# Designing an antibody against a Microviridae nonstructural protein

The surface covered by the binder combined exposed strands, helical segments and a C-terminal tail, with acidic side chains lying beside hydrophobic ones. It belonged to a nonstructural protein from Microviridae, and the binder was an antibody Fv. All structures here were generated by a model, and all effects on binding were predicted from them, not measured.

Target sequence, possibly a single domain: MIYNFYSVRDQLVGFMTPVLEVNDSVAVRNFTHAVKNKDSLMYSHSKYYDLYRIGVFDSDTGKIDSVLPDLICSGSSVLIDKE

Starting Fv: VH: QVQLVQSGAEVKKPGSSVKVSCKASGGNVNSFAFSWVRQAPGQGLEWMGWIDLKSGKTNYAQKFQGRVIITADESSNTAYMELNSLKSEDTAVYYCAKTPFILLDDDKLLPDHNFVIWGQGTMVTVSS VL: DIVLTQTPLSLPVSLGDQASISCRSSQSLLDSNGNTNLHWYLQKPGQSPKLLIYKVSSRNSGVPDRFSGSGSGTDFTLKISRVEAEDLGVYFCSQSLQNYPPTFGAGTKLELK

This is the structural model for those sequences.
Amino acid sequence: MIYNFYSVRDQLVGFMTPVLEVNDSVAVRNFTHAVKNKDSLMYSHSKYYDLYRIGVFDSDTGKIDSVLPDLICSGSSVLIDKE
Amino acid sequence: QVQLVQSGAEVKKPGSSVKVSCKASGGNVNSFAFSWVRQAPGQGLEWMGWIDLKSGKTNYAQKFQGRVIITADESSNTAYMELNSLKSEDTAVYYCAKTPFILLDDDKLLPDHNFVIWGQGTMVTVSS
Amino acid sequence: DIVLTQTPLSLPVSLGDQASISCRSSQSLLDSNGNTNLHWYLQKPGQSPKLLIYKVSSRNSGVPDRFSGSGSGTDFTLKISRVEAEDLGVYFCSQSLQNYPPTFGAGTKLELK
């Protein structure tokens, strides 16, 4: 089965620890949930955090391939309920 | 890696139609949105419309409303752009592009229109 | 529609020069979420456009730090601190303000003197 590697890029630091997800939609949902977490730096500083797809994983062979990083969702594009 | 691969160049007569395909390949790319952007020779870029591959929802630029039809085949990860009633000024390179997402309040995703991945382009020449 | 006006249309440079490209919008590009939706692309000869800068100042992954974007409201600037041969081509600004069709500037050709 083919999975994608996703990583949140902190524009000030670099790419964070990647995770595997089956597709972009699932990755975006999980990322936006993290951005909406009011106790996190991603909530208060969302413009610095962006979701990228950076690789591919084949679970049948264990093969890992990198890809040119693909910007999937900007943290600043996540609509956050404001007071 | 993800690539957007477009159909080959076409030569068309005025009044005819053209249909350009854009296939996403590489990795697991089973859900995203496509935009179509064209560039006349020596000119700038002009957005034509977008389609959500999964829902089939479309949005067209007003200039092309009534002449452009954007469709998708989710099972093959392919989008199509058909431009009807071709004129000489429709001579251009036609690009498909993938965009990031914007999250709406009700968890709906829309294209962000800051086009990150582009197809190689399809030259369409309209001449008598 | 939102009009983007780029200046200059042609920018002759020597390698190693600093380059500066302006984009002016016919209206504010600030959205209700507080983002300013102005982006920059480079199109090298015979190639598709490539995203350089999104939302005014955020560099896309892999874009060298000699590229910087700035601006607010309606006035925006792309700067290249030290032009290299791979930077030659046509630069476009674009906007993606919600509820408006995306539009592009006419382009600025960065070329050797």

Numbering runs sequentially along each chain, without an antibody scheme. Binder residues are marked heavy-chain or light-chain, and unmarked residues belong to the target.

At the start, CDR-H3 lay along the strand carrying D70, L71 and I72 and reached V28, T32 and L79. CDR-H1 met I2, N4 and N23, while the light chain covered D50, Y52 and S76. Each round was compared with the baseline, the best design up to that point.

## Round 1: heavy-chain L103→I, light-chain S58→F

Heavy-chain L103, in CDR-H3, rested against T32, and light-chain S58, in CDR-L2, hydrogen-bonded to Q11. Predicted affinity held steady, and the baseline stayed.

The isoleucine touched V28, C73 and V78 instead. The phenylalanine lay against Q11 and K47, while light-chain Y54 took over bonding to Q11. These exchanges seem to have balanced out.

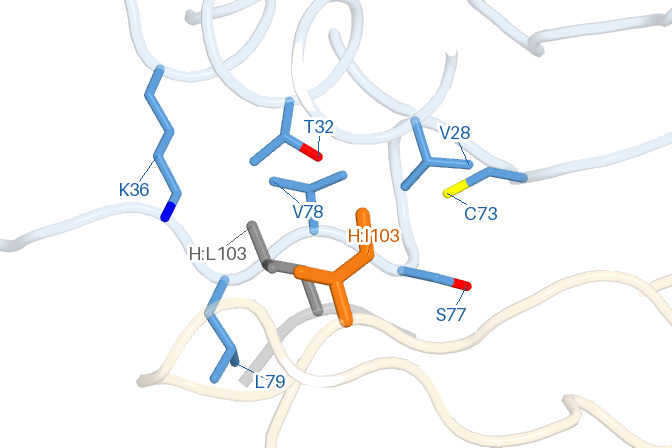
Heavy-chain L103→I near V28, T32, C73 and V78, with the old side chain gray, the new one orange and target residues blue. Here and below, any dashes link polar atoms that lie close in one sampled model; the description keeps to bonds found in a majority of the models.

## Round 2: heavy-chain S31→D and I102→M

Heavy-chain S31, in CDR-H1, only grazed D24, as heavy-chain I102, in CDR-H3, did S77. With these replacements predicted affinity rose, and both entered the baseline.

The aspartate touched N23 and hydrogen-bonded to the backbone of D24 and S25 and to the S25 side chain. Backbone amides at the start of a helix suit a carboxylate, which may have outweighed repulsion from D24. The methionine settled against S77, and heavy-chain L103 gained a backbone hydrogen bond with L79, so either replacement could have contributed.

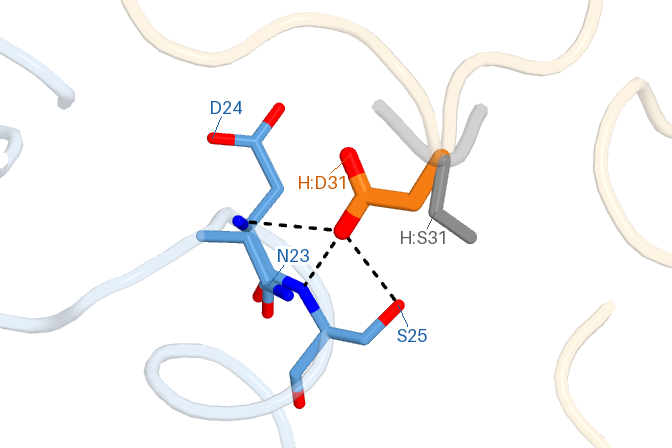
Heavy-chain S31→D beside N23, D24 and S25.

## Round 3: heavy-chain F101→L and D107→G, light-chain N60→L

In CDR-H3, heavy-chain F101 touched V28 and paired its backbone with I72, while heavy-chain D107 formed a salt bridge with K36. Light-chain N60, in CDR-L2, hydrogen-bonded to Y52. There was little change in predicted affinity, and nothing was kept.

Heavy-chain L101 preserved the phenylalanine's contacts, and light-chain L60 reached L71. Glycine gave up the salt bridge, but heavy-chain D105 took it over. Such gains perhaps offset the loss of backbone bonds from heavy-chain L103 to S77 and L79.

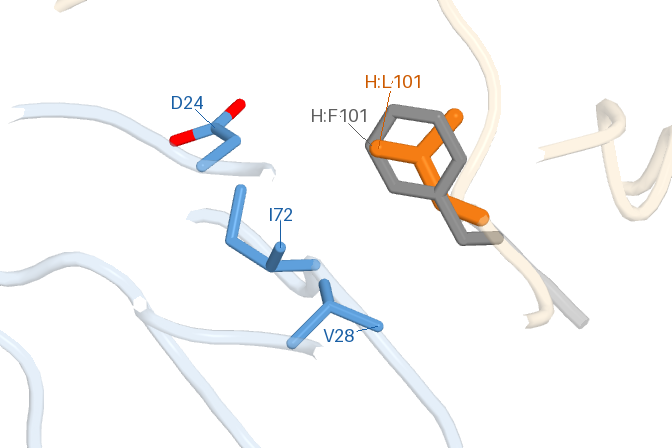
Heavy-chain F101→L with D24, V28 and I72.

## Round 4: light-chain N33→Y and N60→L

Light-chain N33, in CDR-L1, bonded to the backbone of S76 and V78 and touched L79. Light-chain N60 still bonded to Y52. The pair raised predicted affinity and was carried forward.

The tyrosine lay against L79 without those bonds, the leucine met Y52 and L71, and light-chain S61 gained contact with R9. Covering hydrophobic side chains plausibly repaid the lost hydrogen bonds, though neither replacement was tested alone.

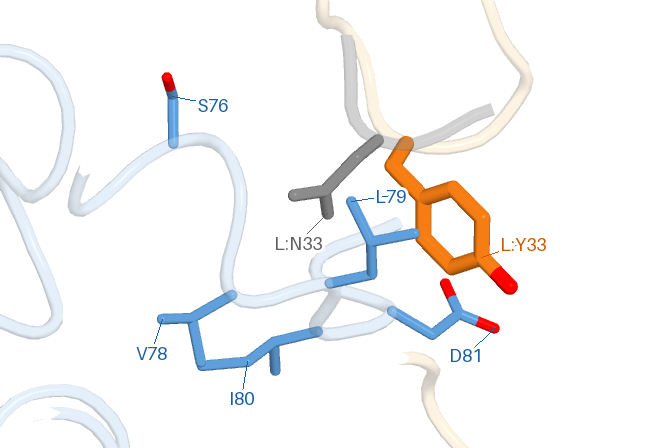
Light-chain N33→Y near S76, V78, L79 and I80.

## Round 5: heavy-chain L109→F, light-chain Q98→N

Heavy-chain L109, in CDR-H3, leaned on V28, and light-chain Q98, in CDR-L3, brushed L79. Predicted affinity fell, leaving the baseline in place.

Both new residues kept those contacts. However, heavy-chain D107 lost K36, heavy-chain L103 lost V78, and heavy-chain D31 lost its bond to the S25 backbone. The bulkier ring may have displaced its neighbours.

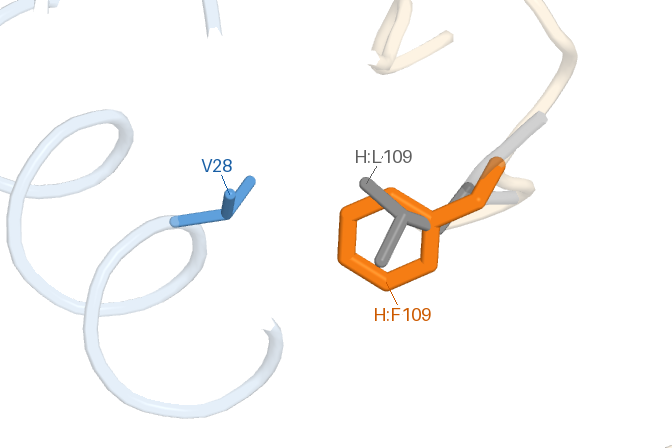
Heavy-chain L109→F beside V28.

## Round 6: heavy-chain P100→K, light-chain Y54→R

Heavy-chain P100, in CDR-H3, sat against L71 and I72. Light-chain Y54, a framework residue, hydrogen-bonded to D50 and lay against D50 and L71. A steep fall in predicted affinity ruled out the pair.

The variant could not be placed reliably, so its contacts were unknown. Exchanging two rings for flexible, charged side chains probably suited the hydrophobic patch at L71 poorly.

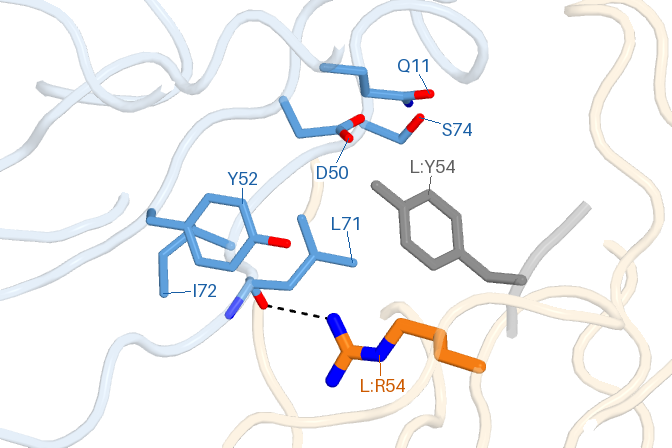
Light-chain Y54→R with D50, Y52, L71 and I72.

## Round 7: heavy-chain D31→Q and D112→P, light-chain Y54→R

Heavy-chain D31 touched N23 and bonded to S25, heavy-chain D112 in CDR-H3 bonded to S77, and light-chain Y54 spanned D50 and L71. Predicted affinity fell sharply, and the baseline stood.

Again no trustworthy binding arrangement emerged. The arginine, shared with round 6, was a likely suspect, but the glutamine removed a carboxylate and the proline could have distorted CDR-H3.

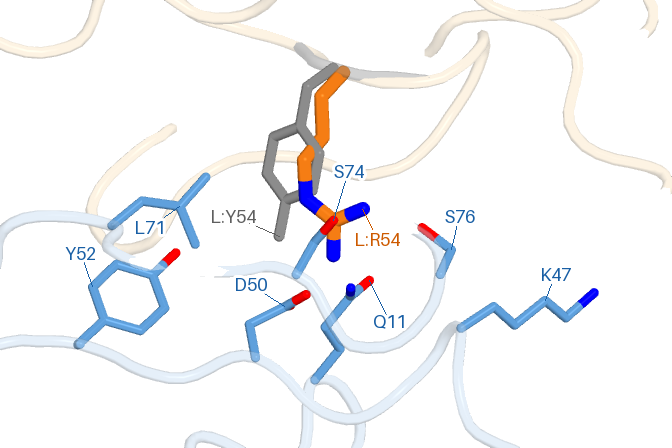
Light-chain Y54→R, laid onto the earlier design's pose, near D50, Y52 and L71.

## Round 8: heavy-chain N28→S and D106→N

Heavy-chain N28, in CDR-H1, bonded through its backbone to N4 and through its side chain to the V22 backbone. Heavy-chain D106, in CDR-H3, had no lasting target contact. Predicted affinity was essentially unchanged, so neither replacement was adopted.

The serine only skimmed N4, V22, D24 and R53, and heavy-chain N106 stayed clear of the target. The lost bonds apparently added little, perhaps because water could replace them.

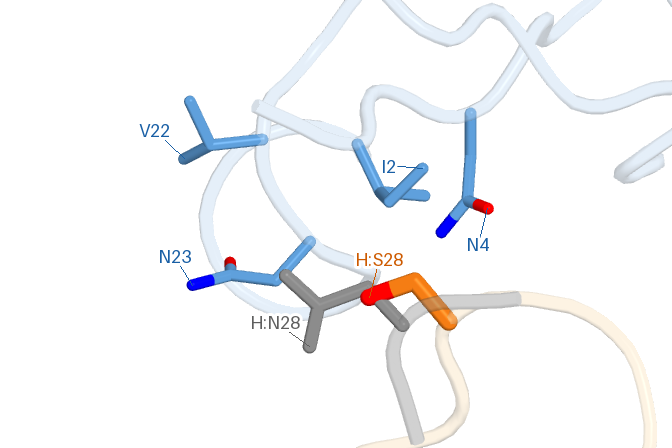
Heavy-chain N28→S near I2, N4, V22 and N23.

## Round 9: heavy-chain N28→L and F101→L

Heavy-chain N28 bonded to N4 and V22, while heavy-chain F101 engaged V28 and the I72 backbone. This combination lowered predicted affinity and was dropped.

Heavy-chain L28 touched only I2. Heavy-chain L101 kept the backbone bond but, unlike in round 3, missed V28. Since serine had been tolerated at heavy-chain position 28, leucine's nonpolar bulk there or the missing V28 contact seemed likelier causes than the lost bonds.

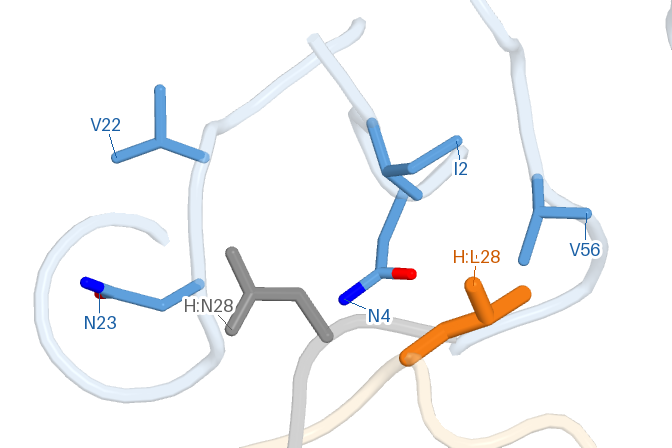
Heavy-chain N28→L with I2, N4 and V22.

## Round 10: heavy-chain K98→H, light-chain Y54→Q

Heavy-chain K98, in CDR-H3, formed a salt bridge with D70 despite the nearby positive charge of R53. Light-chain Y54 contacted D50 and L71. Predicted affinity fell, and the baseline was retained.

Histidine, shorter and usually neutral, merely brushed D24. Glutamine bonded to S74 but abandoned D50 and L71. Either the missing salt bridge or the missing ring could explain the decline.

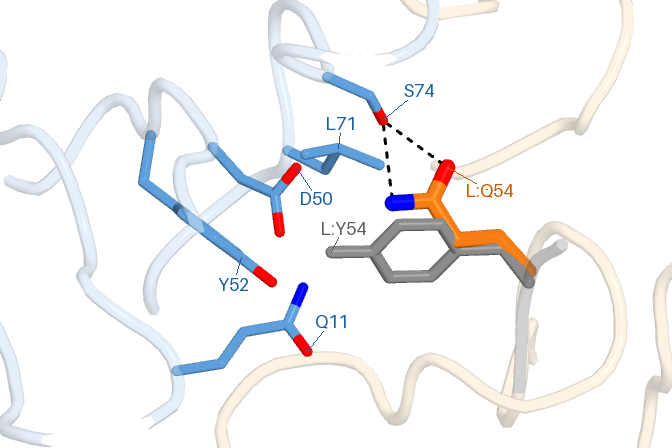
Light-chain Y54→Q near D50, L71 and S74.

## Round 11: heavy-chain L109→I and V116→A

These CDR-H3 residues touched separate hydrophobic sites, heavy-chain L109 at V28 and heavy-chain V116 at L71. The replacements brought a large fall in predicted affinity and were discarded.

The modelled complex was too uncertain to show contacts. Alanine may have left a gap beside L71, or isoleucine's branching near the backbone may have altered the loop.

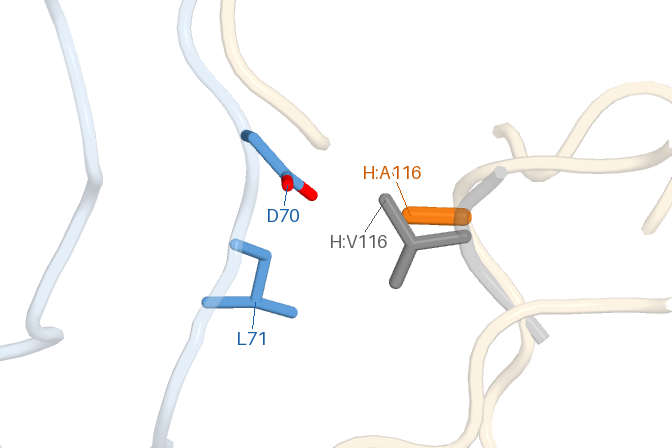
Heavy-chain V116→A beside D70 and L71.

## Round 12: heavy-chain D107→G and L109→F, light-chain Y33→N

Heavy-chain D107 paired with K36, heavy-chain L109 touched V28, and light-chain Y33 covered L79. Together the replacements reduced predicted affinity, and none was kept.

Glycine lost the salt bridge, this time without a substitute. Phenylalanine touched S25 and V28, and the restored asparagine regained its bonds to S76 and V78. Heavy-chain M102 and L103 lost contacts along S77 to L79, suggesting that CDR-H3 held the tail less well.

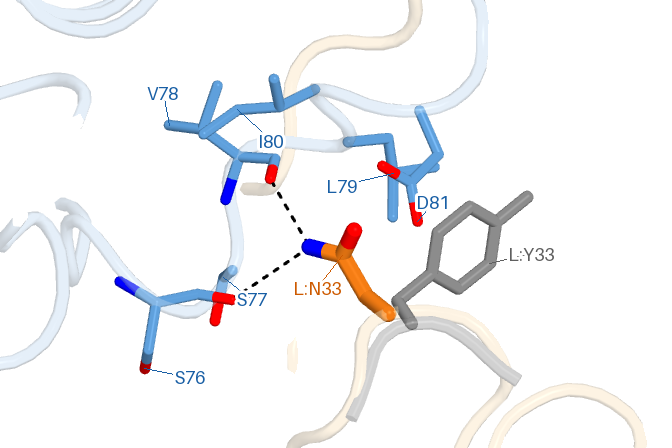
Light-chain Y33→N near S76, V78 and L79.

## Round 13: light-chain Y33→R and N35→Q

In CDR-L1, light-chain Y33 rested on L79, and light-chain N35 touched S76 and bonded to its backbone. Predicted affinity fell below that of the baseline, which stayed.

Arginine bonded to the S77 backbone and touched S77 and L79. The longer glutamine touched S76 without bonding, and heavy-chain M102 lost L79. As in round 12, a polar residue may have covered L79 less well than tyrosine, though the lost S76 bond could also have mattered.

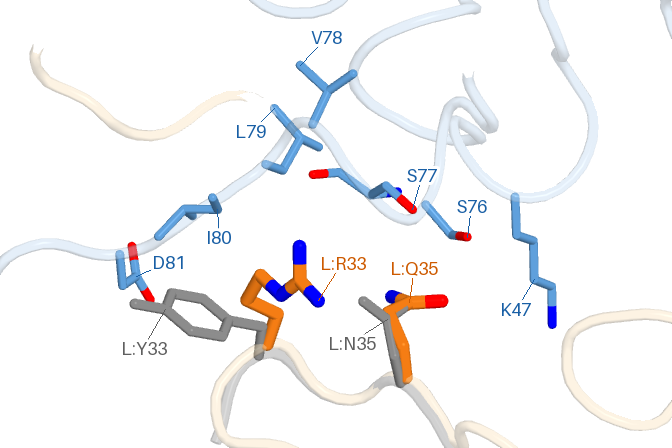
Light-chain Y33→R and N35→Q with S76, S77 and L79.

## Round 14: heavy-chain F34→V, N114→I and V116→T

Heavy-chain F34 in CDR-H1 and heavy-chain N114 in CDR-H3 had no consistent target contact, while heavy-chain V116 touched L71. Predicted affinity rose sharply, and all three joined the baseline.

Threonine, shaped like valine but bearing a hydroxyl, kept L71 and hydrogen-bonded to D70, a plausible match for adjacent nonpolar and acidic residues. Heavy-chain Q1 gained a bond to the L68 backbone, and light-chain Y54 one to Y52. The other replacements stayed off the target but might have reshaped the loops, so threonine could not take sole credit.

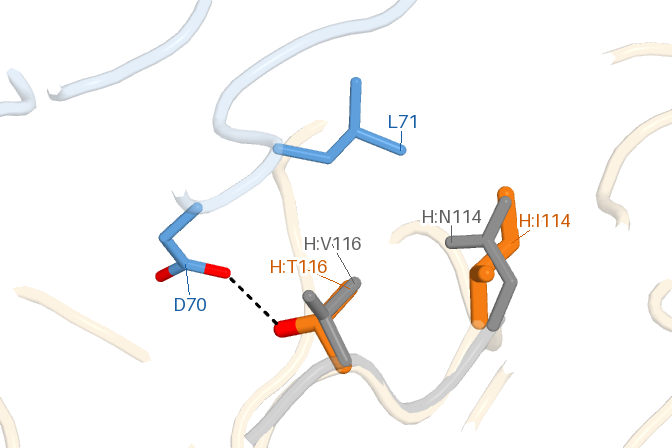
Heavy-chain V116→T and N114→I, shown with D70 and L71.

## Round 15: heavy-chain V29→I and S55→E, light-chain N37→Y

Heavy-chain V29, in CDR-H1, grazed R53. Heavy-chain S55 in CDR-H2 and light-chain N37 in CDR-L1 made no regular target contact. Predicted affinity hardly moved, and neither did the baseline.

Of the new residues, only the tyrosine reached the target, brushing L79. Heavy-chain Q1 gained contacts at P69 and D70 while heavy-chain N28 lost its bonds, apparently an even trade.

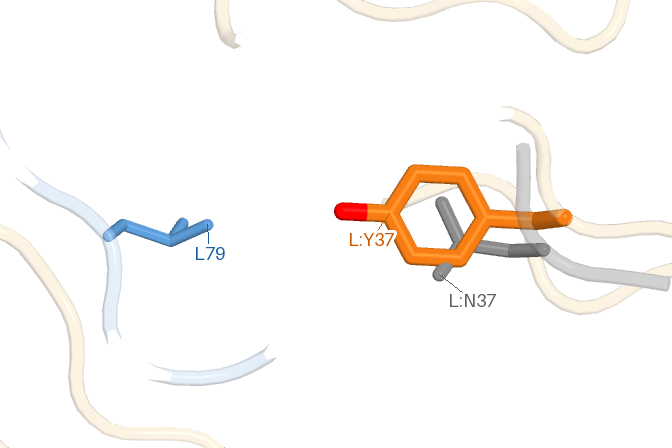
Light-chain N37→Y near L79.

## Round 16: heavy-chain P100→R and L103→V

Heavy-chain P100 lay against L71 and I72. Heavy-chain L103 touched T32 and V78 and made backbone bonds with S77 and L79. A fall in predicted affinity meant that neither was replaced in the baseline.

Arginine kept L71 and bonded to S74 and S77 but lost I72, and heavy-chain M102 and D112 lost S77. Valine retained V78 and the backbone bonds but missed T32. Since isoleucine had been tolerated without T32, losing the rigid proline was the likelier cause.

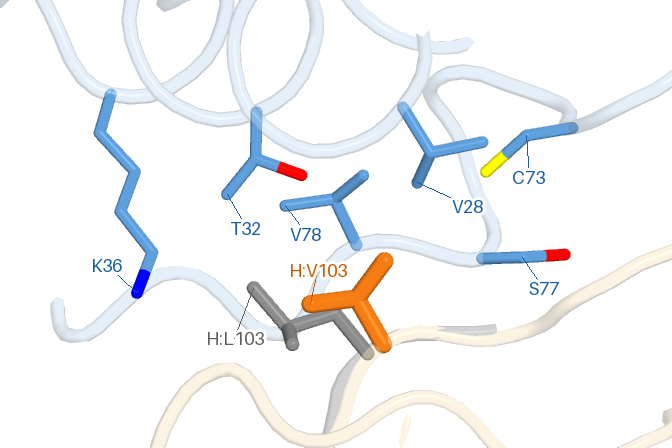
Heavy-chain L103→V near T32, S77 and V78.

## The resulting design

The best design came from round 14. It carried heavy-chain S31→D, F34→V, I102→M, N114→I and V116→T, with light-chain N33→Y and N60→L. Its predicted affinity was far above the start, and its modelled interface was moderately confident.

Its sequence: VH: QVQLVQSGAEVKKPGSSVKVSCKASGGNVNDFAVSWVRQAPGQGLEWMGWIDLKSGKTNYAQKFQGRVIITADESSNTAYMELNSLKSEDTAVYYCAKTPFMLLDDDKLLPDHIFTIWGQGTMVTVSS VL: DIVLTQTPLSLPVSLGDQASISCRSSQSLLDSYGNTNLHWYLQKPGQSPKLLIYKVSSRLSGVPDRFSGSGSGTDFTLKISRVEAEDLGVYFCSQSLQNYPPTFGAGTKLELK

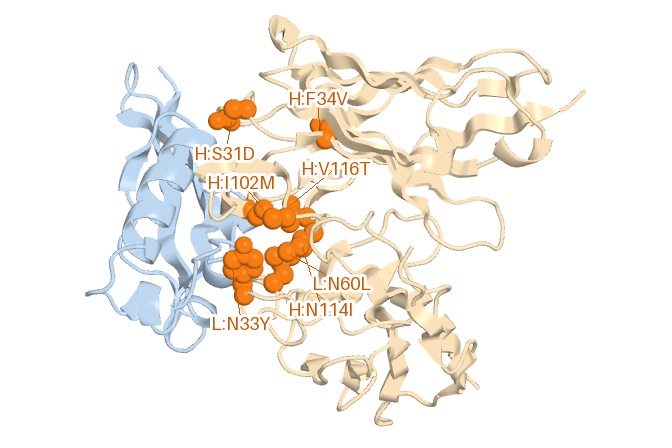
The whole final complex, with the target pale blue, the binder pale orange and side chains differing from the start as orange spheres.

## What this target wants from a binder

The predictions favored close coverage of the strand from D70 to I72. Heavy-chain P100 and light-chain Y54 supplied rings against L71, heavy-chain F101 paired with the I72 backbone, and heavy-chain K98 and T116 gave D70 a positive charge and a hydroxyl.

Around that core, they favored a carboxylate at heavy-chain position 31 for S25, leucine at heavy-chain position 109 for V28, and an acidic CDR-H3 residue for K36. Tyrosine at light-chain position 33 suited L79, and leucine at light-chain position 60 suited Y52. The tail was also held by heavy-chain M102, the heavy-chain L103 backbone and light-chain N35.

The predictions disfavored long polar or positive side chains in place of heavy-chain P100, light-chain Y54 or light-chain Y33, as well as phenylalanine or isoleucine at heavy-chain position 109 and alanine at heavy-chain position 116. Because replacements always came in groups, these preferences remained inferences, best supported where a pattern recurred.